A lone tryptophan, set in a helix crowded with aspartates and glutamates, marked the binding site on the target, a DUF1292 domain-containing protein from Paenibacillus. The binder was a 94-residue miniprotein. Nothing was measured experimentally, and all structures and binding effects were predicted by computation.

Target sequence: MSEVKRIAILKPVFGTEVDLIGDQGETEPYRIAAEFQLGDRAYAGLQSQSMRKDDEIAFFRILIDGEQEPELESIEDDEEWEAVAEAYDDLLFEGDERP

Starting binder sequence: KKKIKVHIGDFGFMRERRAKYKKIKNFLEEFLDDDVLDDIVDAYGGLDEEEIFEELYRRLLYEFRRRYGDMSEEEIRILRRLLRRYIRYYRARR

Folding the sequences together gives this model.
Amino acid sequence: MSEVKRIAILKPVFGTEVDLIGDQGETEPYRIAAEFQLGDRAYAGLQSQSMRKDDEIAFFRILIDGEQEPELESIEDDEEWEAVAEAYDDLLFEGDERP
Amino acid sequence: KKKIKVHIGDFGFMRERRAKYKKIKNFLEEFLDDDVLDDIVDAYGGLDEEEIFEELYRRLLYEFRRRYGDMSEEEIRILRRLLRRYIRYYRARR
């Protein structure tokens, strides 16, 4: 089982409220809701305003390339997406388990 | 606001995933509330989280198949995840 842990890669560089710029230059405002590592890969969960209303969150891979600013990449594989979503849920409920 | 570059080849993929999420979320909201979970817990004498999940999952699969037919693999993954999240919230309120 892969372990999930909180990280801080995007927020120190970009803050919490950001604009995402797509391949065609389109922009849309998002909030960085979570950053975490699952296994050897770093992920972020981001929410637009409409996503927050529906308890929806979009997940992305965090791309780290030396001294360049971090970038994001879509997760097109449904199996990877759901594993990342499950990891995020585990972080949400991390303090709920008590003996 | 600072800007983050996102490498994404097709926004249609994102729209499709969001549509599936909304379909399953709306389905769950139609059939689940705390009264349903209270009835299950009372009937089975305080089931643990996994037992509640399996009972609800069986009921939801039956109802989904009746209305829409068989679920795709993607729909099943979404259903299981949202159901676990709902049960965790329900238990946190108890």

In the starting model, the binder's N-terminal strand paired with the target backbone at Asp19 and Ile21 on one side and Leu72 and Ser74 on the other. Binder helix 1 reached target Asp54 to Glu56 and the tryptophan, Trp81, while helix 4 ran along the target helix from Asp78 to Phe93. All mutations were made in the binder, each time on the best sequence so far, called the parent sequence.

## Design 1

Tyr86Lys appeared to leave predicted affinity about where it was. Neither side chain at this helix 4 position made steady contact with the target, which probably explains why a large chemical change mattered so little. The parent sequence was retained.

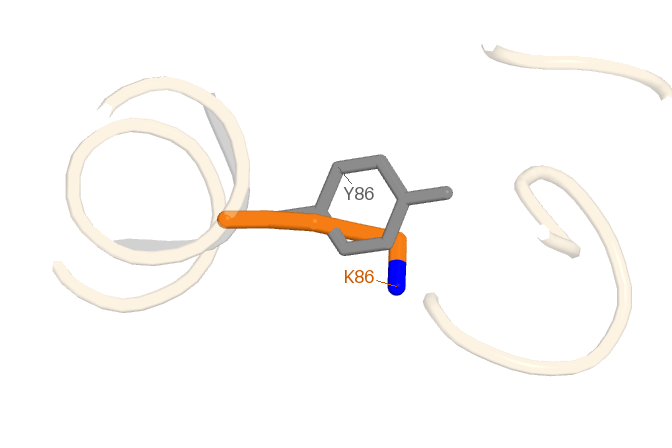
Tyr86Lys, with the old side chain in gray and the new one in orange; target residues, blue in close-ups, are too distant to appear here. Throughout, dashed lines are the polar contacts of just the one model drawn; a bond that most other predictions lack is treated as absent in the text.

## Design 2

Variant Arg85Lys was classed as affinity-preserving in the predictions. Lysine kept the salt bridge from helix 4 to target Asp89 and also packed against that residue, suggesting that either positive side chain could serve. Elsewhere, binder Lys25 gained a hydrogen bond to the backbone of target Asp54. The mutation was not carried forward.

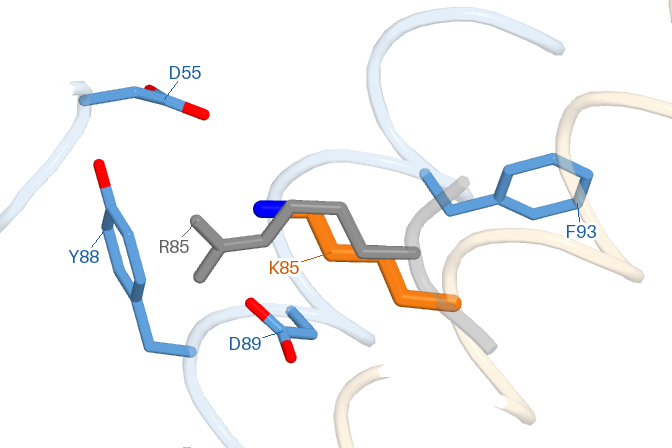
Arg85Lys with target Asp55, Tyr88, Asp89 and Phe93.

## Design 3

The main finding for Tyr21His, Lys22Arg, Lys25Arg and Glu74Ala was that together they strengthened the modelled interaction. In helix 1, Tyr21 had hydrogen-bonded to the backbone of target Asp54 and Asp55. Arg25 took over that role, while His21 lay against target Trp81 and hydrogen-bonded to Glu82. Arg22 kept the salt bridge to target Asp54 and also paired with Glu56. In helix 4, Ala74 removed a negative charge from beside target Asp78, which now paired with binder Lys20.

Less repulsion and broader polar contact may both have helped, although no single mutation could be credited. This design became the parent sequence.

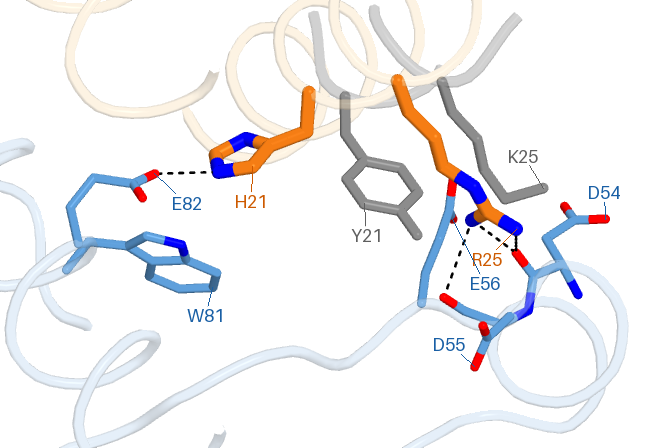
Tyr21His and Lys25Arg with target Asp54, Asp55, Glu56, Trp81 and Glu82.

## Design 4

Asp10Ser, Arg17Tyr, Arg81Lys and Arg85Lys left predicted affinity far lower. The complex could not be modelled reliably, so the new contacts were unknown. In the parent sequence, loop residue Asp10 had no steady partner, whereas Arg17 formed a salt bridge with target Asp78, and Arg81 with target Glu82 and Asp89. Since Arg85Lys had been tolerated in design 2, the changes at 17 and 81 were the likelier causes. None of the mutations was kept.

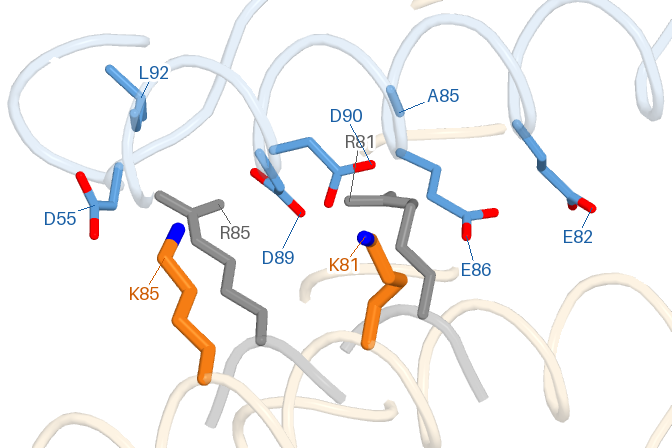
Arg81Lys and Arg85Lys with nearby target residues, including Glu82, Glu86, Asp89 and Asp90.

## Design 5

The variant carrying Lys1Arg, Met14Glu, Arg18Asp and Arg25Tyr was predicted to be strongly affinity-lowering. Arg1 gained a salt bridge to target Asp19, but Asp18 and Tyr25 lost their hold on the target's Asp54 to Glu56 segment. Glu14 traded a nonpolar contact with target Phe60 for a hydrogen bond to Ser74. Removing arginines and adding carboxylates probably left helix 1 poorly matched to this acidic surface. The parent sequence stood.

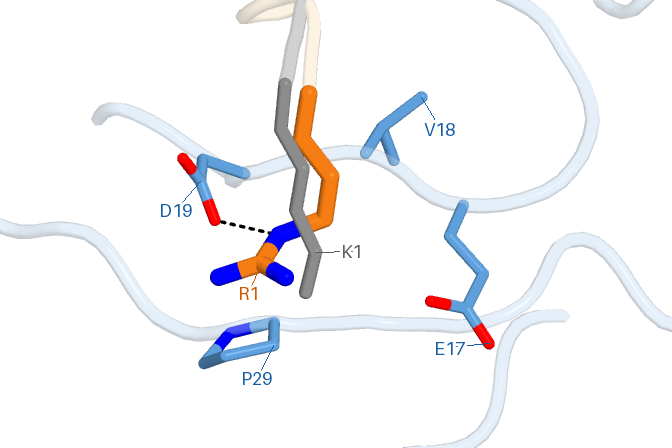
Lys1Arg with target Glu17, Val18, Asp19 and Pro29.

## Design 6

The point to note about Lys1His was that it left the computed interaction essentially alone. Like lysine, the N-terminal histidine rested on target Glu17, Val18 and Asp19. It added a hydrogen bond to Asp19, perhaps worth little at a chain end where water competes for polar groups. It was not adopted.

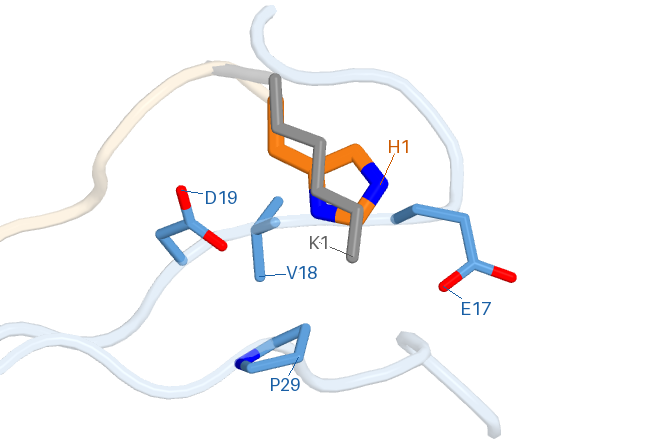
Lys1His with target Glu17, Val18, Asp19 and Pro29.

## Design 7

Arg77Leu left predicted affinity for the target higher. This helix 4 arginine had lain against target Glu79 and Glu82 without forming a salt bridge. Leucine kept those contacts and extended them to Asp78, although binder Lys20 lost its salt bridge to that residue and binder Arg85 lost contact with target Phe93. Acidic side chains have nonpolar stems, and packing against them may have mattered more here than charge. The mutation was carried into the parent sequence.

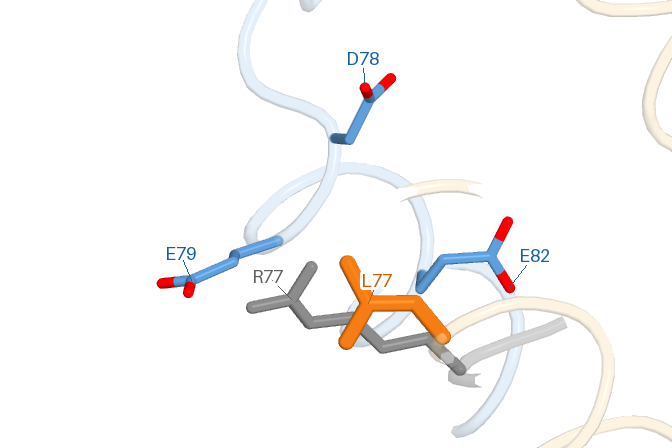
Arg77Leu with target Asp78, Glu79 and Glu82.

## Design 8

The combination of Arg25Asn, Ile78Arg, Arg81Asn and Tyr89Gly was computed to be sharply affinity-lowering. The short, neutral asparagines lost the salt bridges from position 25 to target Glu56 and from position 81 to target Glu82 and Asp89. Gly89 gave up packing against target Phe93, and Arg78 only grazed target Leu92. With losses on both helices, the cost could not be assigned to one mutation, and the design was set aside.

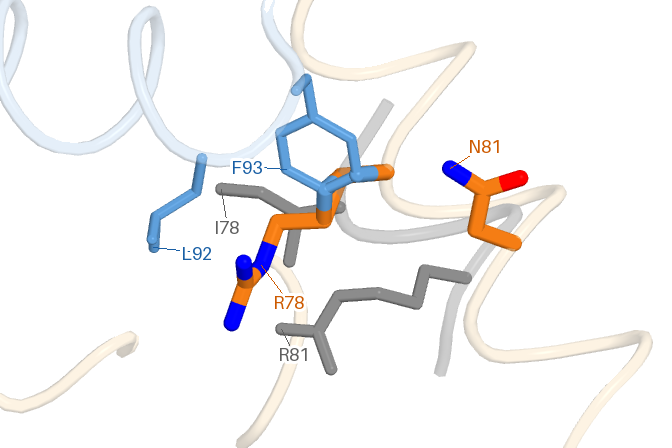
Arg81Asn and Ile78Arg with target Leu92 and Phe93, the old binder superimposed on the new pose.

## Design 9

The key result for Lys5Trp, Arg22Trp, Arg25Lys and Leu77Met was a much weaker predicted interaction. Trp5 preserved the strand pairing with target Leu72, and Met77 touched the same residues as leucine. In helix 1, however, positions 22 and 25 lost their salt bridges to target Glu56, with Trp22 offering a hydrogen bond instead, and binder His21 left target Trp81. The damage therefore seemed to centre on that helix. The parent sequence was unchanged.

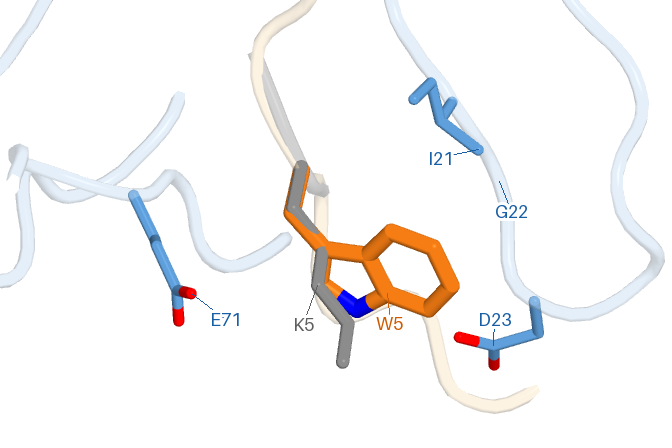
Lys5Trp with target Ile21, Gly22, Asp23 and Glu71.

## Design 10

With Lys1His, Ile4Leu, Arg17Glu and Arg18His, modelled affinity came out far lower. His1 behaved as before, and Leu4 kept the strand pairing while adding contacts with target Leu10 and Leu20. Glu17 lost the arginine's salt bridge to target Asp78, its packing against Trp81 and its hydrogen bonds to the Ile75 and Glu76 backbone. His18 replaced salt bridges to target Asp54 and Glu56 with hydrogen bonds. Charge reversal at 17 was a plausible cause, though not an isolated one. The design was dropped.

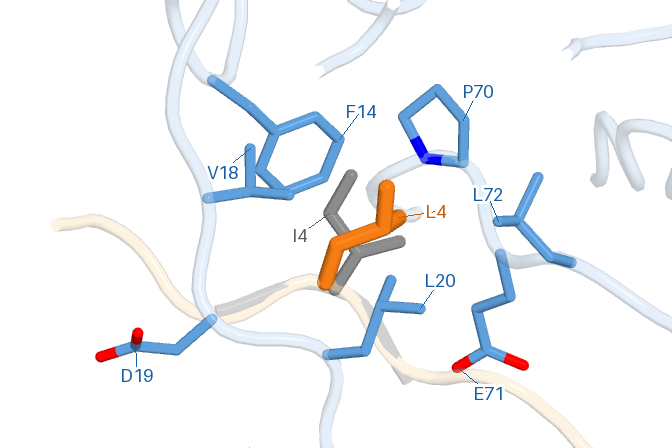
Ile4Leu with surrounding target residues, including Phe14, Val18, Leu20 and Leu72.

## Design 11

Lys1His, now on the parent sequence containing Leu77, was again predicted to be affinity-preserving. The hydrogen bond to target Asp19 reappeared, while a hydrogen bond from the binder's His7 backbone to target Ser74 was lost. The terminal position seemed to accept either residue, and Lys1 stayed.

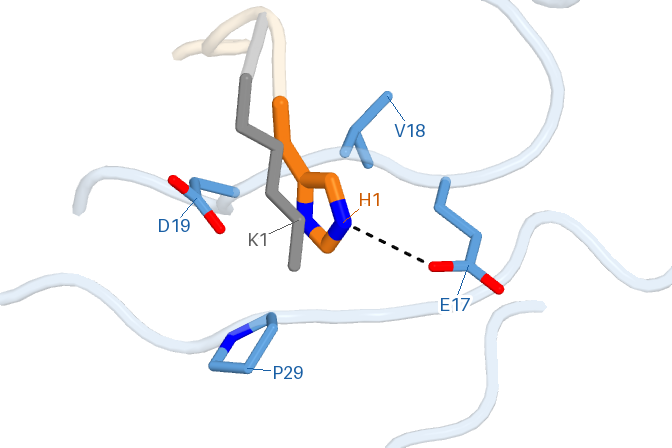
Lys1His beside target Glu17, Val18, Asp19 and Pro29.

## Design 12

The finding for Phe11Met was that it scarcely altered the predicted interaction. Phe11, in helix 1, had leaned on target Glu26, whereas methionine found no lasting partner. Binder Met14 also lost contact with target Tyr30, and binder Arg18 its salt bridge to target Asp54, suggesting that these particular contacts were dispensable. The mutation was not retained.

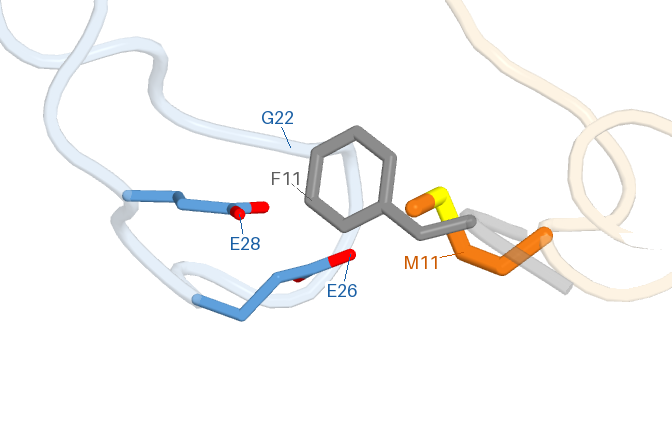
Phe11Met with target Gly22, Glu26 and Glu28.

## Design 13

Lys2Arg, Arg17Gln, Arg88Lys and Ala92Ser together left computed affinity lower. Arg2 added a salt bridge to target Glu69, and Lys88 maintained the contacts with target Asp90 and Phe93. Gln17, however, only brushed target Asp78 and Trp81, and Ser92 lost contact with target Phe93. Removal of Arg17 again accompanied a decline, consistent with a need for its charge and reach, although the binder's strand also lost contacts. The parent sequence was kept.

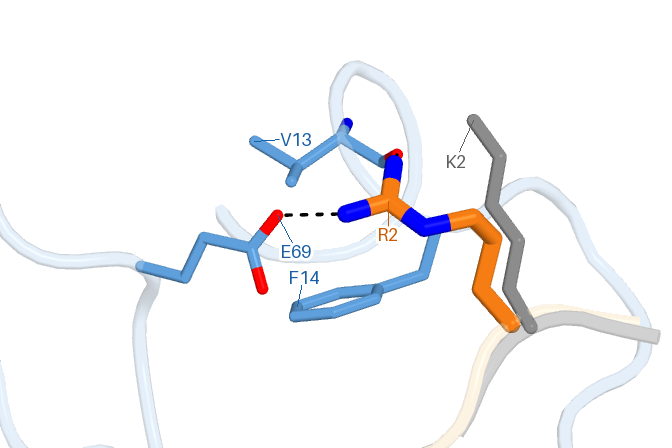
Lys2Arg with target Val13, Phe14 and Glu69.

## Design 14

Variant Arg25Lys, a return to the starting residue, was classed as affinity-lowering in the predictions. Lysine still hydrogen-bonded to the backbone of target Asp54 but lost the Asp55 backbone and the Glu56 salt bridge. Because charge was conserved, the difference probably lay in arginine's guanidinium group, which can reach several acceptors across a broad, flat edge. Arg25 remained in the parent sequence.

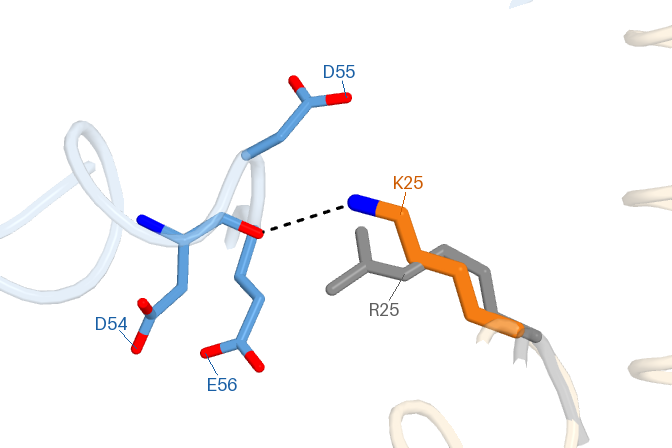
Arg25Lys with target Asp54, Asp55 and Glu56.

## Design 15

The main result for Phe11Met, Arg18Tyr, Ala74Gly and Tyr89Leu was that they greatly weakened the modelled interaction. The binder shifted on the target. Tyr18 left the arginine's acidic partners for a largely nonpolar patch including target Phe59, Trp81 and Tyr88, and Met11 moved onto target Tyr30 and Phe60. Gly74 and Leu89 lost their contacts with target Asp78 and Phe93, respectively, and the binder's strand came unpaired from target Leu72. The new packing apparently could not offset these losses, and the design was discarded.

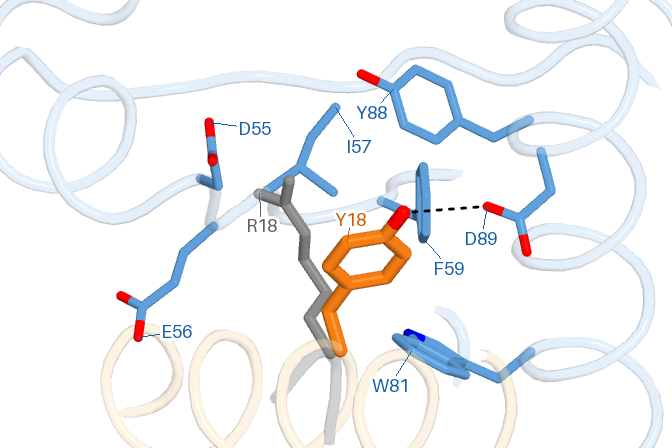
Arg18Tyr with target residues including Glu56, Phe59, Trp81, Tyr88 and Asp89, the old binder superimposed on the new pose.

## Design 16

Ile4Asn, Ile8Thr, Ala74Leu and Arg85Tyr left expected affinity lower. Asn4 lost packing against target Leu72 and backbone pairing with Ile21, while Thr8 exchanged contacts with target Asp23 and Ser74 for Phe60. Leu74 still touched target Asp78, and Tyr85 lay against target Asp89 and Phe93 with no salt bridge. A polar residue in the strand's hydrophobic seat and the missing charge at 85 were both plausible contributors. The parent sequence did not change.

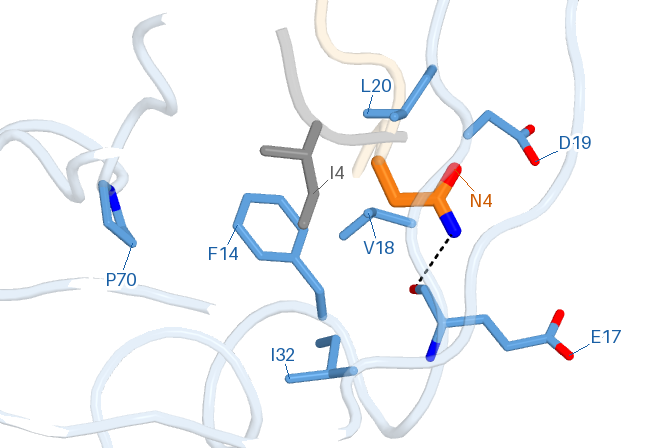
Ile4Asn with target residues including Phe14, Val18, Asp19 and Leu20.

## Design 17

Variant Arg84Gln was computed to be affinity-preserving. This helix 4 arginine had only skimmed target Glu86, and glutamine made no persistent contact. A positive charge without a firm partner seemed to add little, even against so acidic a target. The mutation was not carried forward.

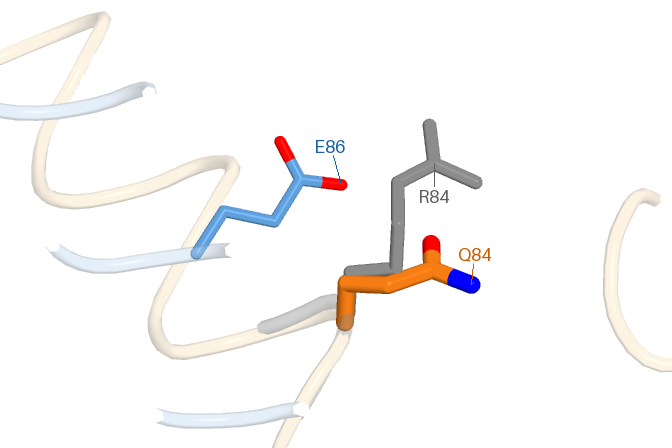
Arg84Gln with target Glu86.

## Design 18

The point to note about Arg18Lys was that it weakened the predicted interaction. Arginine had packed against target Met51 and formed salt bridges with Asp54 and Glu56, whereas lysine made only glancing contact with Glu56. Gains elsewhere, including a salt bridge from binder Lys20 to target Asp78, did not compensate. As at position 25, arginine's length and shape appeared to matter beyond its charge. The parent sequence was retained.

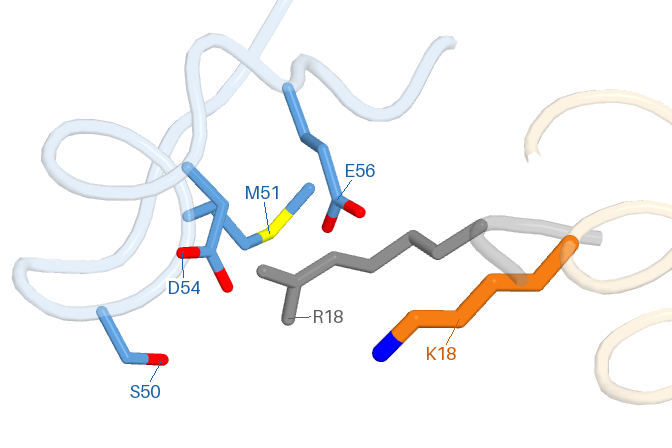
Arg18Lys with target Ser50, Met51, Asp54 and Glu56.

## The resulting binder

Design 7 was the best overall, carrying Tyr21His, Lys22Arg, Lys25Arg, Glu74Ala and Arg77Leu. It was predicted to bind far better than the starting sequence, and its interface was modelled with confidence.

Final binder sequence: KKKIKVHIGDFGFMRERRAKHRKIRNFLEEFLDDDVLDDIVDAYGGLDEEEIFEELYRRLLYEFRRRYGDMSEAEILILRRLLRRYIRYYRARR

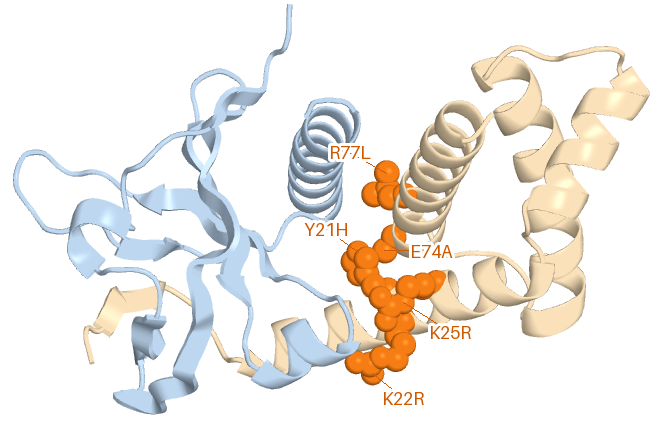
The whole final complex, with the target in pale blue, the binder in pale orange and the side chains that differ from the start as orange spheres.

The predictions favored a binder whose N-terminal strand stayed paired with the target backbone on both sides, with nonpolar residues at 4 and 6 against target Phe14, Val18, Phe60 and Leu72. On helix 1, the clearest preference was for arginine at 18 and 25, facing target Asp54 to Glu56, where even lysine fell short. Arg17, at target Asp78 and Trp81, also appeared important, although it was only ever replaced alongside other mutations. The same caution applied to Met14, His21 and Arg22.

On helix 4, the predictions favored leucine over arginine at 77 and, less certainly, an uncharged residue at 74 beside target Asp78. Basic residues at 81, 85 and 88 paired with target Glu82, Asp89 and Asp90, with lysine an adequate substitute at 85 in the starting sequence, while binder Tyr89 and Ala92 covered target Phe93. Binder positions 1, 11, 84 and 86 tolerated the single mutations tried. The changes to avoid, on these predictions, were acidic or shorter replacements for the interface arginines of helix 1 and combinations that loosened the strand pairing or stripped helix 4 of its salt bridges.